Engineer: The site on our target, a bacterial TfoX N-terminal domain-containing protein, mixes exposed hydrophobic side chains with lysines and arginines. How does a nanobody cover the greasy parts without burying unpaired charges?

The target sequence is MAKFFSLTWAFEAFEDSPTFFTKRMFGGLAAYVEGKMVLVIFENPDDREYRGKVYNFDLWNGILLPLERKVHATLINDFPELINHPVLPKWLYLPMSNEYFETTIETISSLIAKNDPRFGIYPQTKTSKKLKKKK

The starting nanobody is QVQLQESGGGLVQAGGSLRLSCAASGRIDSIEAFGWFRQAPGTEREFVAAILYETGYTYYADSVKGRFTISIDKAKNTVYLQMNSLKPEDTAVYYCAAGGLGEDASDYPYWGQGTQVTVSS

Predicted structure:
């Protein structure tokens, strides 16, 4: 049974790109543009515990941003509401419960649409390794 | 440059249990997740379970949740799939996979050759 996602509005700024596609990722929906995984939506509330620690936000209910560690500091400076994901700490995360959720994601989605180089990672393929090497 | 070798398949009666193993070797330091997929005749490979190498976080397909457990022994670089309460519809070739994060076969560049699991009624 296909899962319905209500957060697909987060893709609106870039979903008309001829290279846009989506794939499921551990119960979420990952968006790709220009061969990069740029944004993953998760809509699985009420999961707040990891390795014995209970968090005050849902771990898999919000937006995950695949990106390289070298851009973390500049992005957190621009968007202080972003955090490292507790389970995937090399990527940044914004829980849906954050009061700036919609505004921040609309801004980030617009930056993705403009090919801001801070967003996205190439999947581990022979093609993505060639592209990463040339940059 | 990752090699995967499954073992532990066989014939088992419905309601029984079976434990699959997947020995991994090579350049494992770039692997984000290990997964199990299965394929019955005339179907595409189906996601079963995955485990994140660094953190041990696990994710399961709904059809096996509560019955199957994926785990990893990092010292041996061996991934396990404990299958309990087996049903005839679990009959398939089971494949170990290694790669990135995802539920799609295309997220996993490395594959074993598969091990047959047959569940009789």
């Amino acid at each position: 049974m296909a899962k319905f996602f209500s957060l697909t509005w987060a893709f609106e700024a870039f979903e008309d790109s001829p290279t846009f596609f989506t794939k499921r990722m551990f119960g979420g929906l990952a968006a790709y543009v220009e061969g990069k995984m740029v944004l993953v939506i998760f809509e699985n509330p009420d999961d707040r515990e990891y390795r014995g620690k209970v968090y005050n936000f849902d771990l898999w209910n919000g937006i995950l941003l695949p990106l390289e560690r070298k851009v973390h500091a500049t992005l957190i400076n621009d968007f202080p509401e972003l955090i490292n994901h507790p389970v995937l700490p090399k990527w940044l995360y914004l829980p849906m419960s954050n009061e700036y959720f919609e505004t921040t994601i609309e801004t980030i989605s617009s930056l993705i649409a403009k090919n801001d180089p801070r967003f996205g990672i190439y999947p581990q393929t022979k093609t993505s390794k060639k592209l990463k090497k040339k940059k | 440059q990752v090699q995967l070798q499954e073992s532990g398949g066989g014939l088992v009666q419905a309601g029984g249990s079976l434990r699959l193993s997947c020995a991994a070797s090579g350049r494992i330091d770039s692997i984000e997740a290990f997964g199990w997929f299965r394929q019955a005749p005339g179907t595409e490979r189906e996601f079963v379970a995955a485990i994140l190498y660094e953190t041990g976080y696990t994710y399961y397909a709904d059809s096996v949740k509560g019955r199957f457990t994926i785990s990893i022994d990092k010292a041996k670089n061996t991934v396990y799939l404990q299958m309990n309460s087996l049903k005839p519809e679990d009959t398939a070739v089971y494949y170990c996979a290694a790669g990135g994060l995802g539920e799609d076969a295309s997220d996993y560049p490395y594959w074993g050759q598969g091990t047959q699991v047959t569940v009789s009624s």

Analyst: Every structure and binding outcome here is a computer prediction, not a measurement. Numbering runs sequentially along each chain, with no antibody scheme. Initially, the binder's CDR2 and CDR3 surround target Phe26, while its Glu32 and Asp107 form salt bridges with target Lys90 and Lys23, respectively.

Engineer: What does p.Thr55Leu + p.Gly102Asp + p.Glu103Ile do?

Analyst: Computed binding goes down sharply. Binder Thr55 originally makes backbone hydrogen bonds to target Tyr50 and Arg51, and binder Glu103 bonds to the backbone of target Phe26 and Gly27. Isoleucine cannot replace glutamate's bonds, but the mutant has no reliable pose to confirm that explanation.

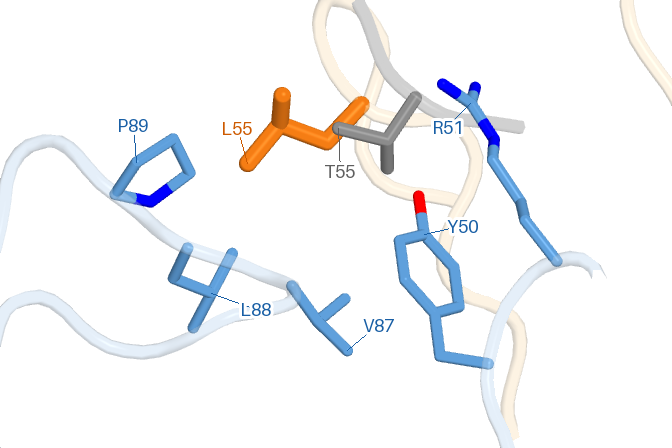
The p.Thr55Leu site, with the old side chain gray, the new one orange, and target residues, including Tyr50 and Arg51, blue. These views use one predicted model apiece and draw its polar contacts as dashes; the text goes by what most predictions agree on, which may be fewer bonds.

Engineer: And p.Ser30Leu + p.Gly102Ile + p.Asp104Lys?

Analyst: It is predicted to impair binding severely. Binder Ser30 has a backbone hydrogen bond to target Gln124, while binder Gly102 and Asp104 only graze the surface. The mutant's placement is uncertain, so crowding by isoleucine and repulsion from target Lys23 remain guesses.

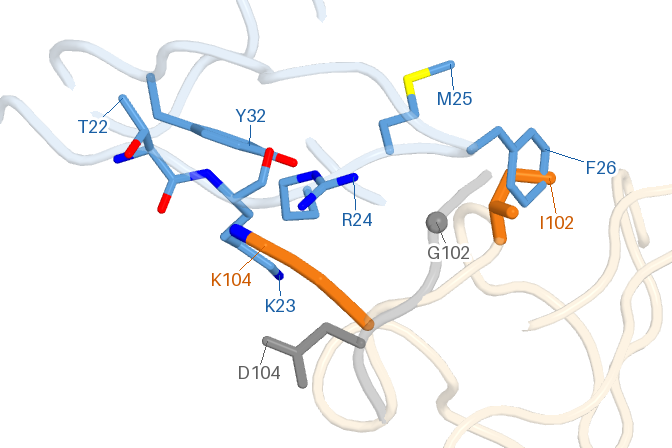
The p.Gly102Ile + p.Asp104Lys substitutions overlaid on the earlier pose, beside target Lys23, Met25 and Phe26.

Engineer: What about p.Gly99Tyr + p.Leu101Lys?

Analyst: Predicted binding falls steeply. Binder Gly99 only brushes target Gln124, but binder Leu101 nestles among target Met25, Phe26, Leu88 and Trp91. Burying a charge there is probably costly, though no dependable pose emerges.

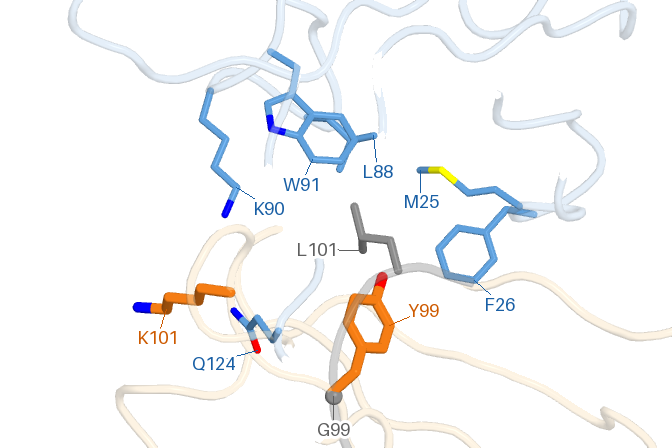
The p.Gly99Tyr + p.Leu101Lys substitutions overlaid on the earlier pose, near target Phe26, Trp91 and Gln124.

Engineer: How does p.Tyr57Leu + p.Tyr59Gln + p.Asp107Tyr fare?

Analyst: It is predicted to improve binding and becomes the working design. Binder residue 107 trades its salt bridge for packing against target Tyr32, Met37, Ile121, Tyr122 and Pro123, with hydrogen bonds to the Met37 and Ile121 backbone. Binder Gln59 bonds to the backbone of target Arg24 and Phe26 instead of Gly27. Binder Leu57 meets target Phe26, where tyrosine reached Trp60 and Val87. The pose shifts, and binder Thr55 loses its backbone bonds. The new tyrosine looks important, but no substitution can take sole credit.

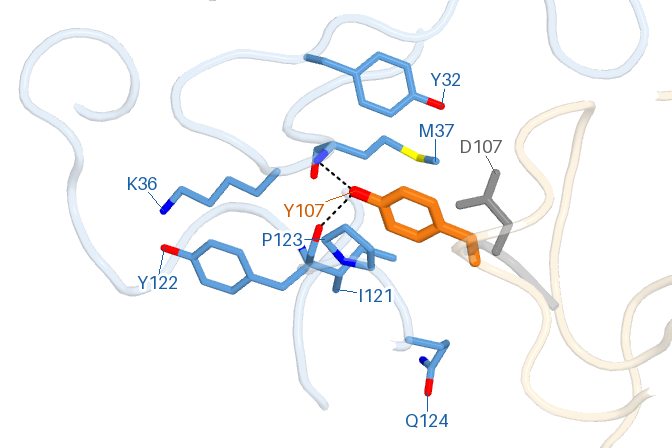
The p.Asp107Tyr site, with the old binder overlaid on the new pose, among target Tyr32, Met37, Ile121 and Pro123.

Engineer: From there, what does p.Gly102Met + p.Ser106Thr give?

Analyst: A large drop in computed binding. Unlike glycine, binder Met102 reaches target Lys23, Tyr32 and Met37, and binder Thr106 keeps the backbone bond with target Gln124. However, binder Gln59 loses its bond to target Arg24, so the added bulk may disturb neighbouring contacts.

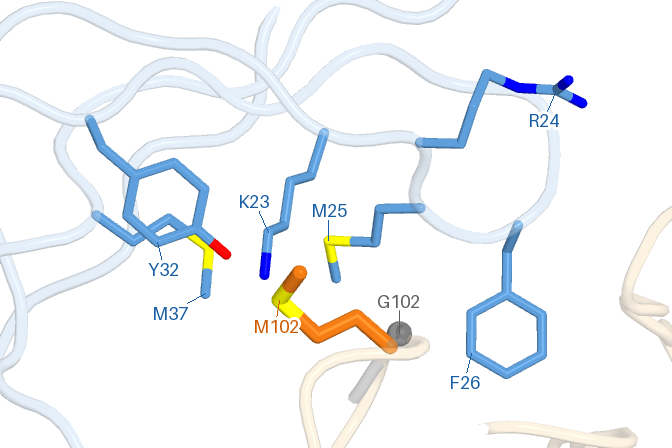
The p.Gly102Met site beside target Lys23, Tyr32 and Met37.

Engineer: And p.Glu54Trp + p.Asp104Leu + p.Tyr107Met?

Analyst: This mutant is predicted to diminish binding greatly. Binder positions 54 and 104 exchange salt bridges with target Arg51 and Lys23 for packing alone. Binder Met107 still touches target Met37, Ile121 and Pro123, but lacks tyrosine's hydrogen bonds. Nonpolar contact apparently cannot repay these polar losses.

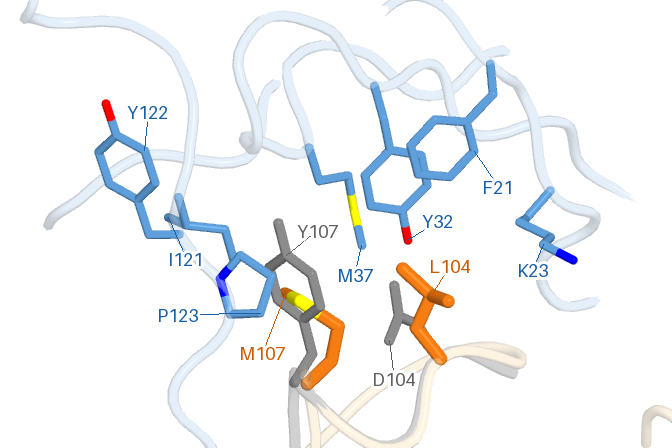
The p.Asp104Leu + p.Tyr107Met sites with target Phe21, Lys23, Met37 and Ile121.

Engineer: What happens with p.Ile51Thr + p.Thr55Arg + p.Gln59Asn?

Analyst: Computed binding goes far down. Binder Arg55 gains a salt bridge with target Asp47, and binder position 51 stays peripheral. But binder Asn59, one methylene shorter than glutamine, loses the bonds to the target's Arg24 and Phe26 backbone, which may outweigh the gain.

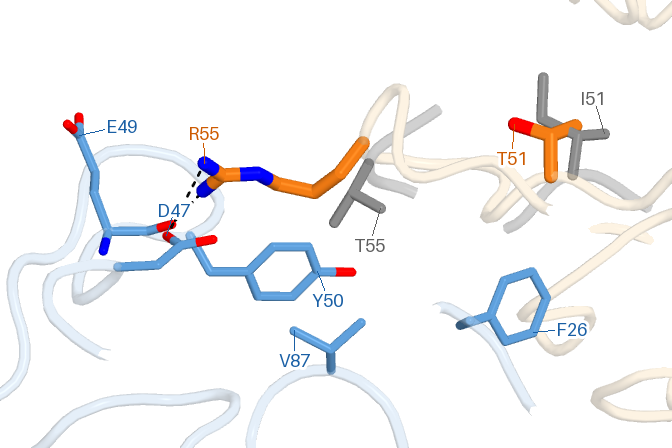
The p.Ile51Thr + p.Thr55Arg sites with target Phe26, Asp47 and Tyr50.

Engineer: What about p.Leu52Phe + p.Thr55Glu + p.Tyr107Phe?

Analyst: It is predicted to impair binding heavily. Phenylalanine at binder position 107 lacks the hydroxyl that presumably bonds to the target backbone, and at 52 it may crowd target Phe26 and Trp60. Glutamate brings charge toward target Val87. Without a trustworthy pose, these are only inferences.

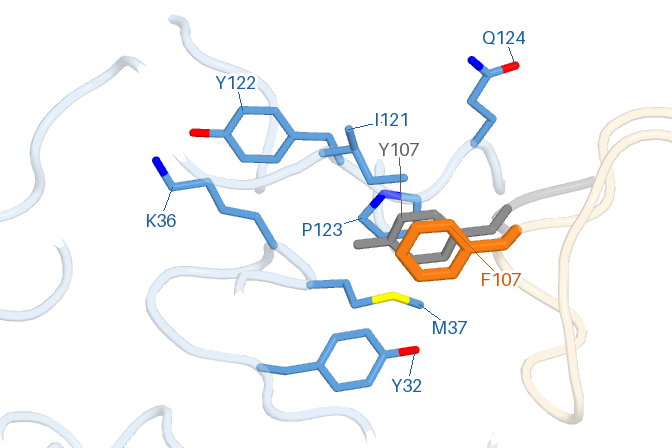
The p.Tyr107Phe site among target Tyr32, Met37 and Ile121.

Engineer: And p.Glu32Thr + p.Asp104Pro + p.Pro109Leu?

Analyst: Predicted binding is much weaker. Binder Thr32 and Pro104 give up the salt bridges with target Lys90 and Lys23, while binder Leu109 rests against target Gln124 as proline does. Lost charge pairing is a plausible cause, and the moved proline could also strain CDR3.

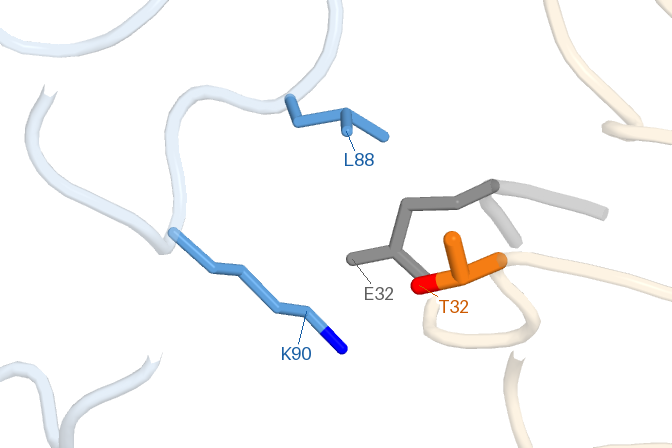
The p.Glu32Thr site beside target Leu88 and Lys90.

Engineer: How does p.Ala33Leu + p.Gln59Tyr + p.Tyr107Asp compare?

Analyst: Computed binding plunges. Two substitutions restore starting residues, removing the glutamine and tyrosine that bond to the target backbone, while the third enlarges a binder alanine lying against target Phe26. The mutant cannot be placed reliably, so its contacts are unknown.

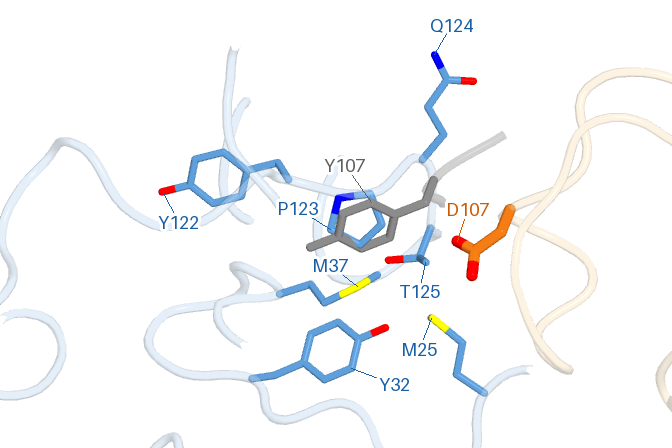
The p.Tyr107Asp site among target Tyr32, Met37 and Pro123.

Engineer: What does p.Glu32Asp + p.Leu52Ala + p.Leu57Ile do?

Analyst: It is predicted to diminish binding. Binder Asp32 keeps the bridge to target Lys90, and binder Ile57 still meets target Phe26. However, binder Ala52 no longer reaches target Trp60, and binder Thr55 leaves target Val87, suggesting thinner hydrophobic coverage.

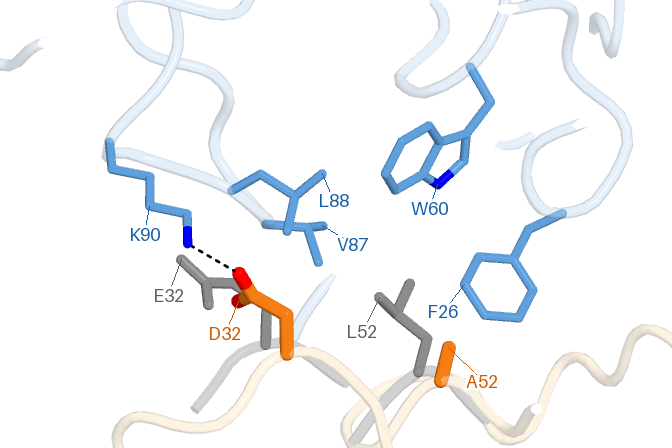
The p.Glu32Asp + p.Leu52Ala sites with target Phe26, Trp60 and Lys90.

Engineer: And p.Gln59Ile + p.Pro109Thr?

Analyst: Computed binding goes down a long way. Isoleucine cannot reproduce glutamine's hydrogen bonds to target Arg24 and Phe26, and threonine replaces a rigid proline lying against target Gln124. No credible pose shows which matters.

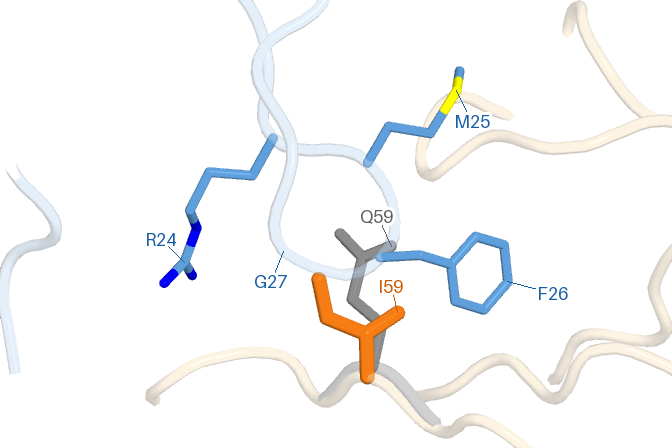
The p.Gln59Ile substitution overlaid on the earlier pose, beside target Arg24, Met25 and Phe26.

Engineer: What about p.Ile51Ala + p.Glu54Asp?

Analyst: This pair is predicted to boost binding and joins the working design. Binder Asp54 keeps the salt bridge with target Arg51 but lets go of Tyr50, while binder Ala51, like isoleucine, hardly contacts the target. Binder Leu52 gains target Val87, and binder Leu57 moves from target Phe26 to Trp60. The smaller side chains may let CDR2 settle differently, though their contributions cannot be separated.

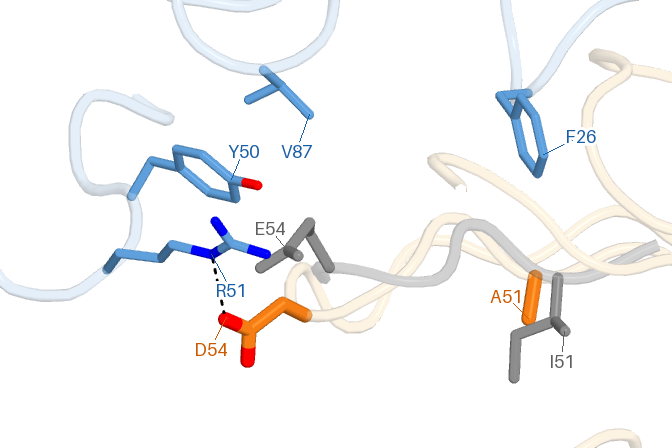
The p.Ile51Ala + p.Glu54Asp sites with target Phe26, Tyr50 and Arg51.

Engineer: From there, how does p.Asp54Ser + p.Tyr107Leu fare?

Analyst: Predicted binding drops sharply. Serine removes the charge paired with target Arg51, and leucine lacks the ring and hydroxyl that seem to suit target Met37 and Ile121. The new arrangement is too uncertain to describe.

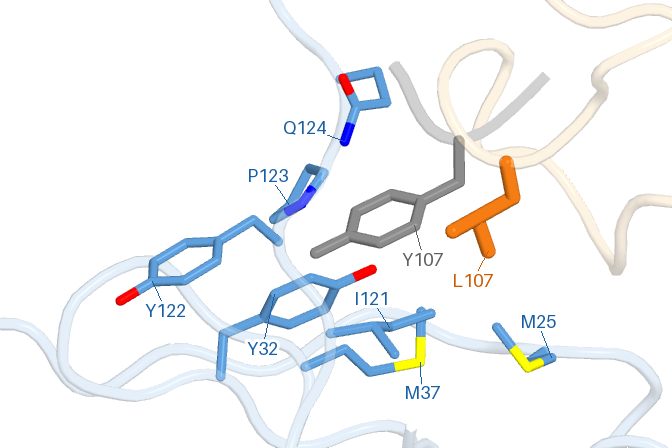
The p.Tyr107Leu site among target Tyr32, Met37 and Ile121.

Engineer: And p.Leu52Gln + p.Asp54Lys?

Analyst: It is predicted to impair binding strongly. Binder Gln52 keeps target Phe26 but loses Trp60 and Val87, and binder Lys54 lies against target Tyr50 without the Arg51 bridge. Both added polarity on a greasy patch and reversed charge probably contribute.

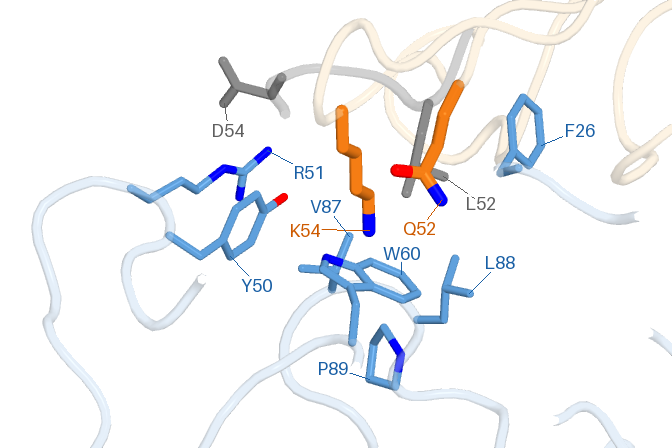
The p.Leu52Gln + p.Asp54Lys sites with target Phe26, Tyr50, Arg51 and Trp60.

Engineer: Which design is best overall?

Analyst: The one carrying p.Ile51Ala + p.Glu54Asp + p.Tyr57Leu + p.Tyr59Gln + p.Asp107Tyr. It is predicted to bind better than the start, with moderate confidence in its interface.

Its sequence is QVQLQESGGGLVQAGGSLRLSCAASGRIDSIEAFGWFRQAPGTEREFVAAALYDTGLTQYADSVKGRFTISIDKAKNTVYLQMNSLKPEDTAVYYCAAGGLGEDASYYPYWGQGTQVTVSS

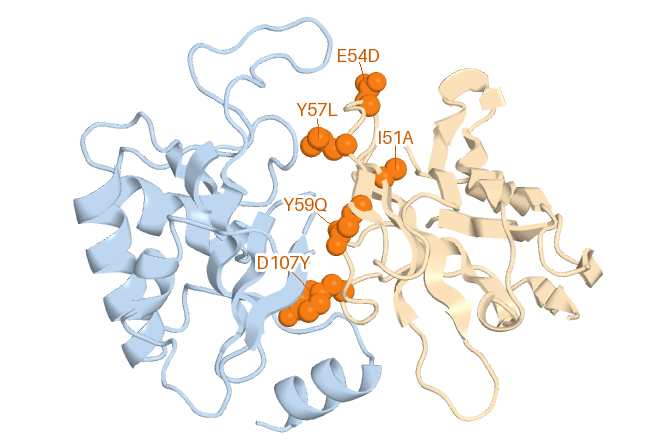
The whole final complex, target pale blue and binder pale orange, with side chains that differ from the start as orange spheres.

Engineer: So what does this target want from a binder?

Analyst: The predictions favor a hydrophobic centre, with binder Leu52, Leu57 and Leu101 covering target Phe26, Trp60 and their neighbours. Beside it, they favor side chains that both pack and hydrogen-bond to the target backbone: glutamine at binder position 59 and tyrosine at 107. Around the rim, acids at binder positions 32, 54 and 104 pair with target Lys90, Arg51 and Lys23.

Because the substitutions come in groups, each preference is an inference. Still, the predictions argue against putting polar residues in the centre, shrinking binder Leu52, enlarging binder Gly102, neutralizing or reversing the rim acids, and giving up the hydrogen bonds from binder Gln59 and Tyr107.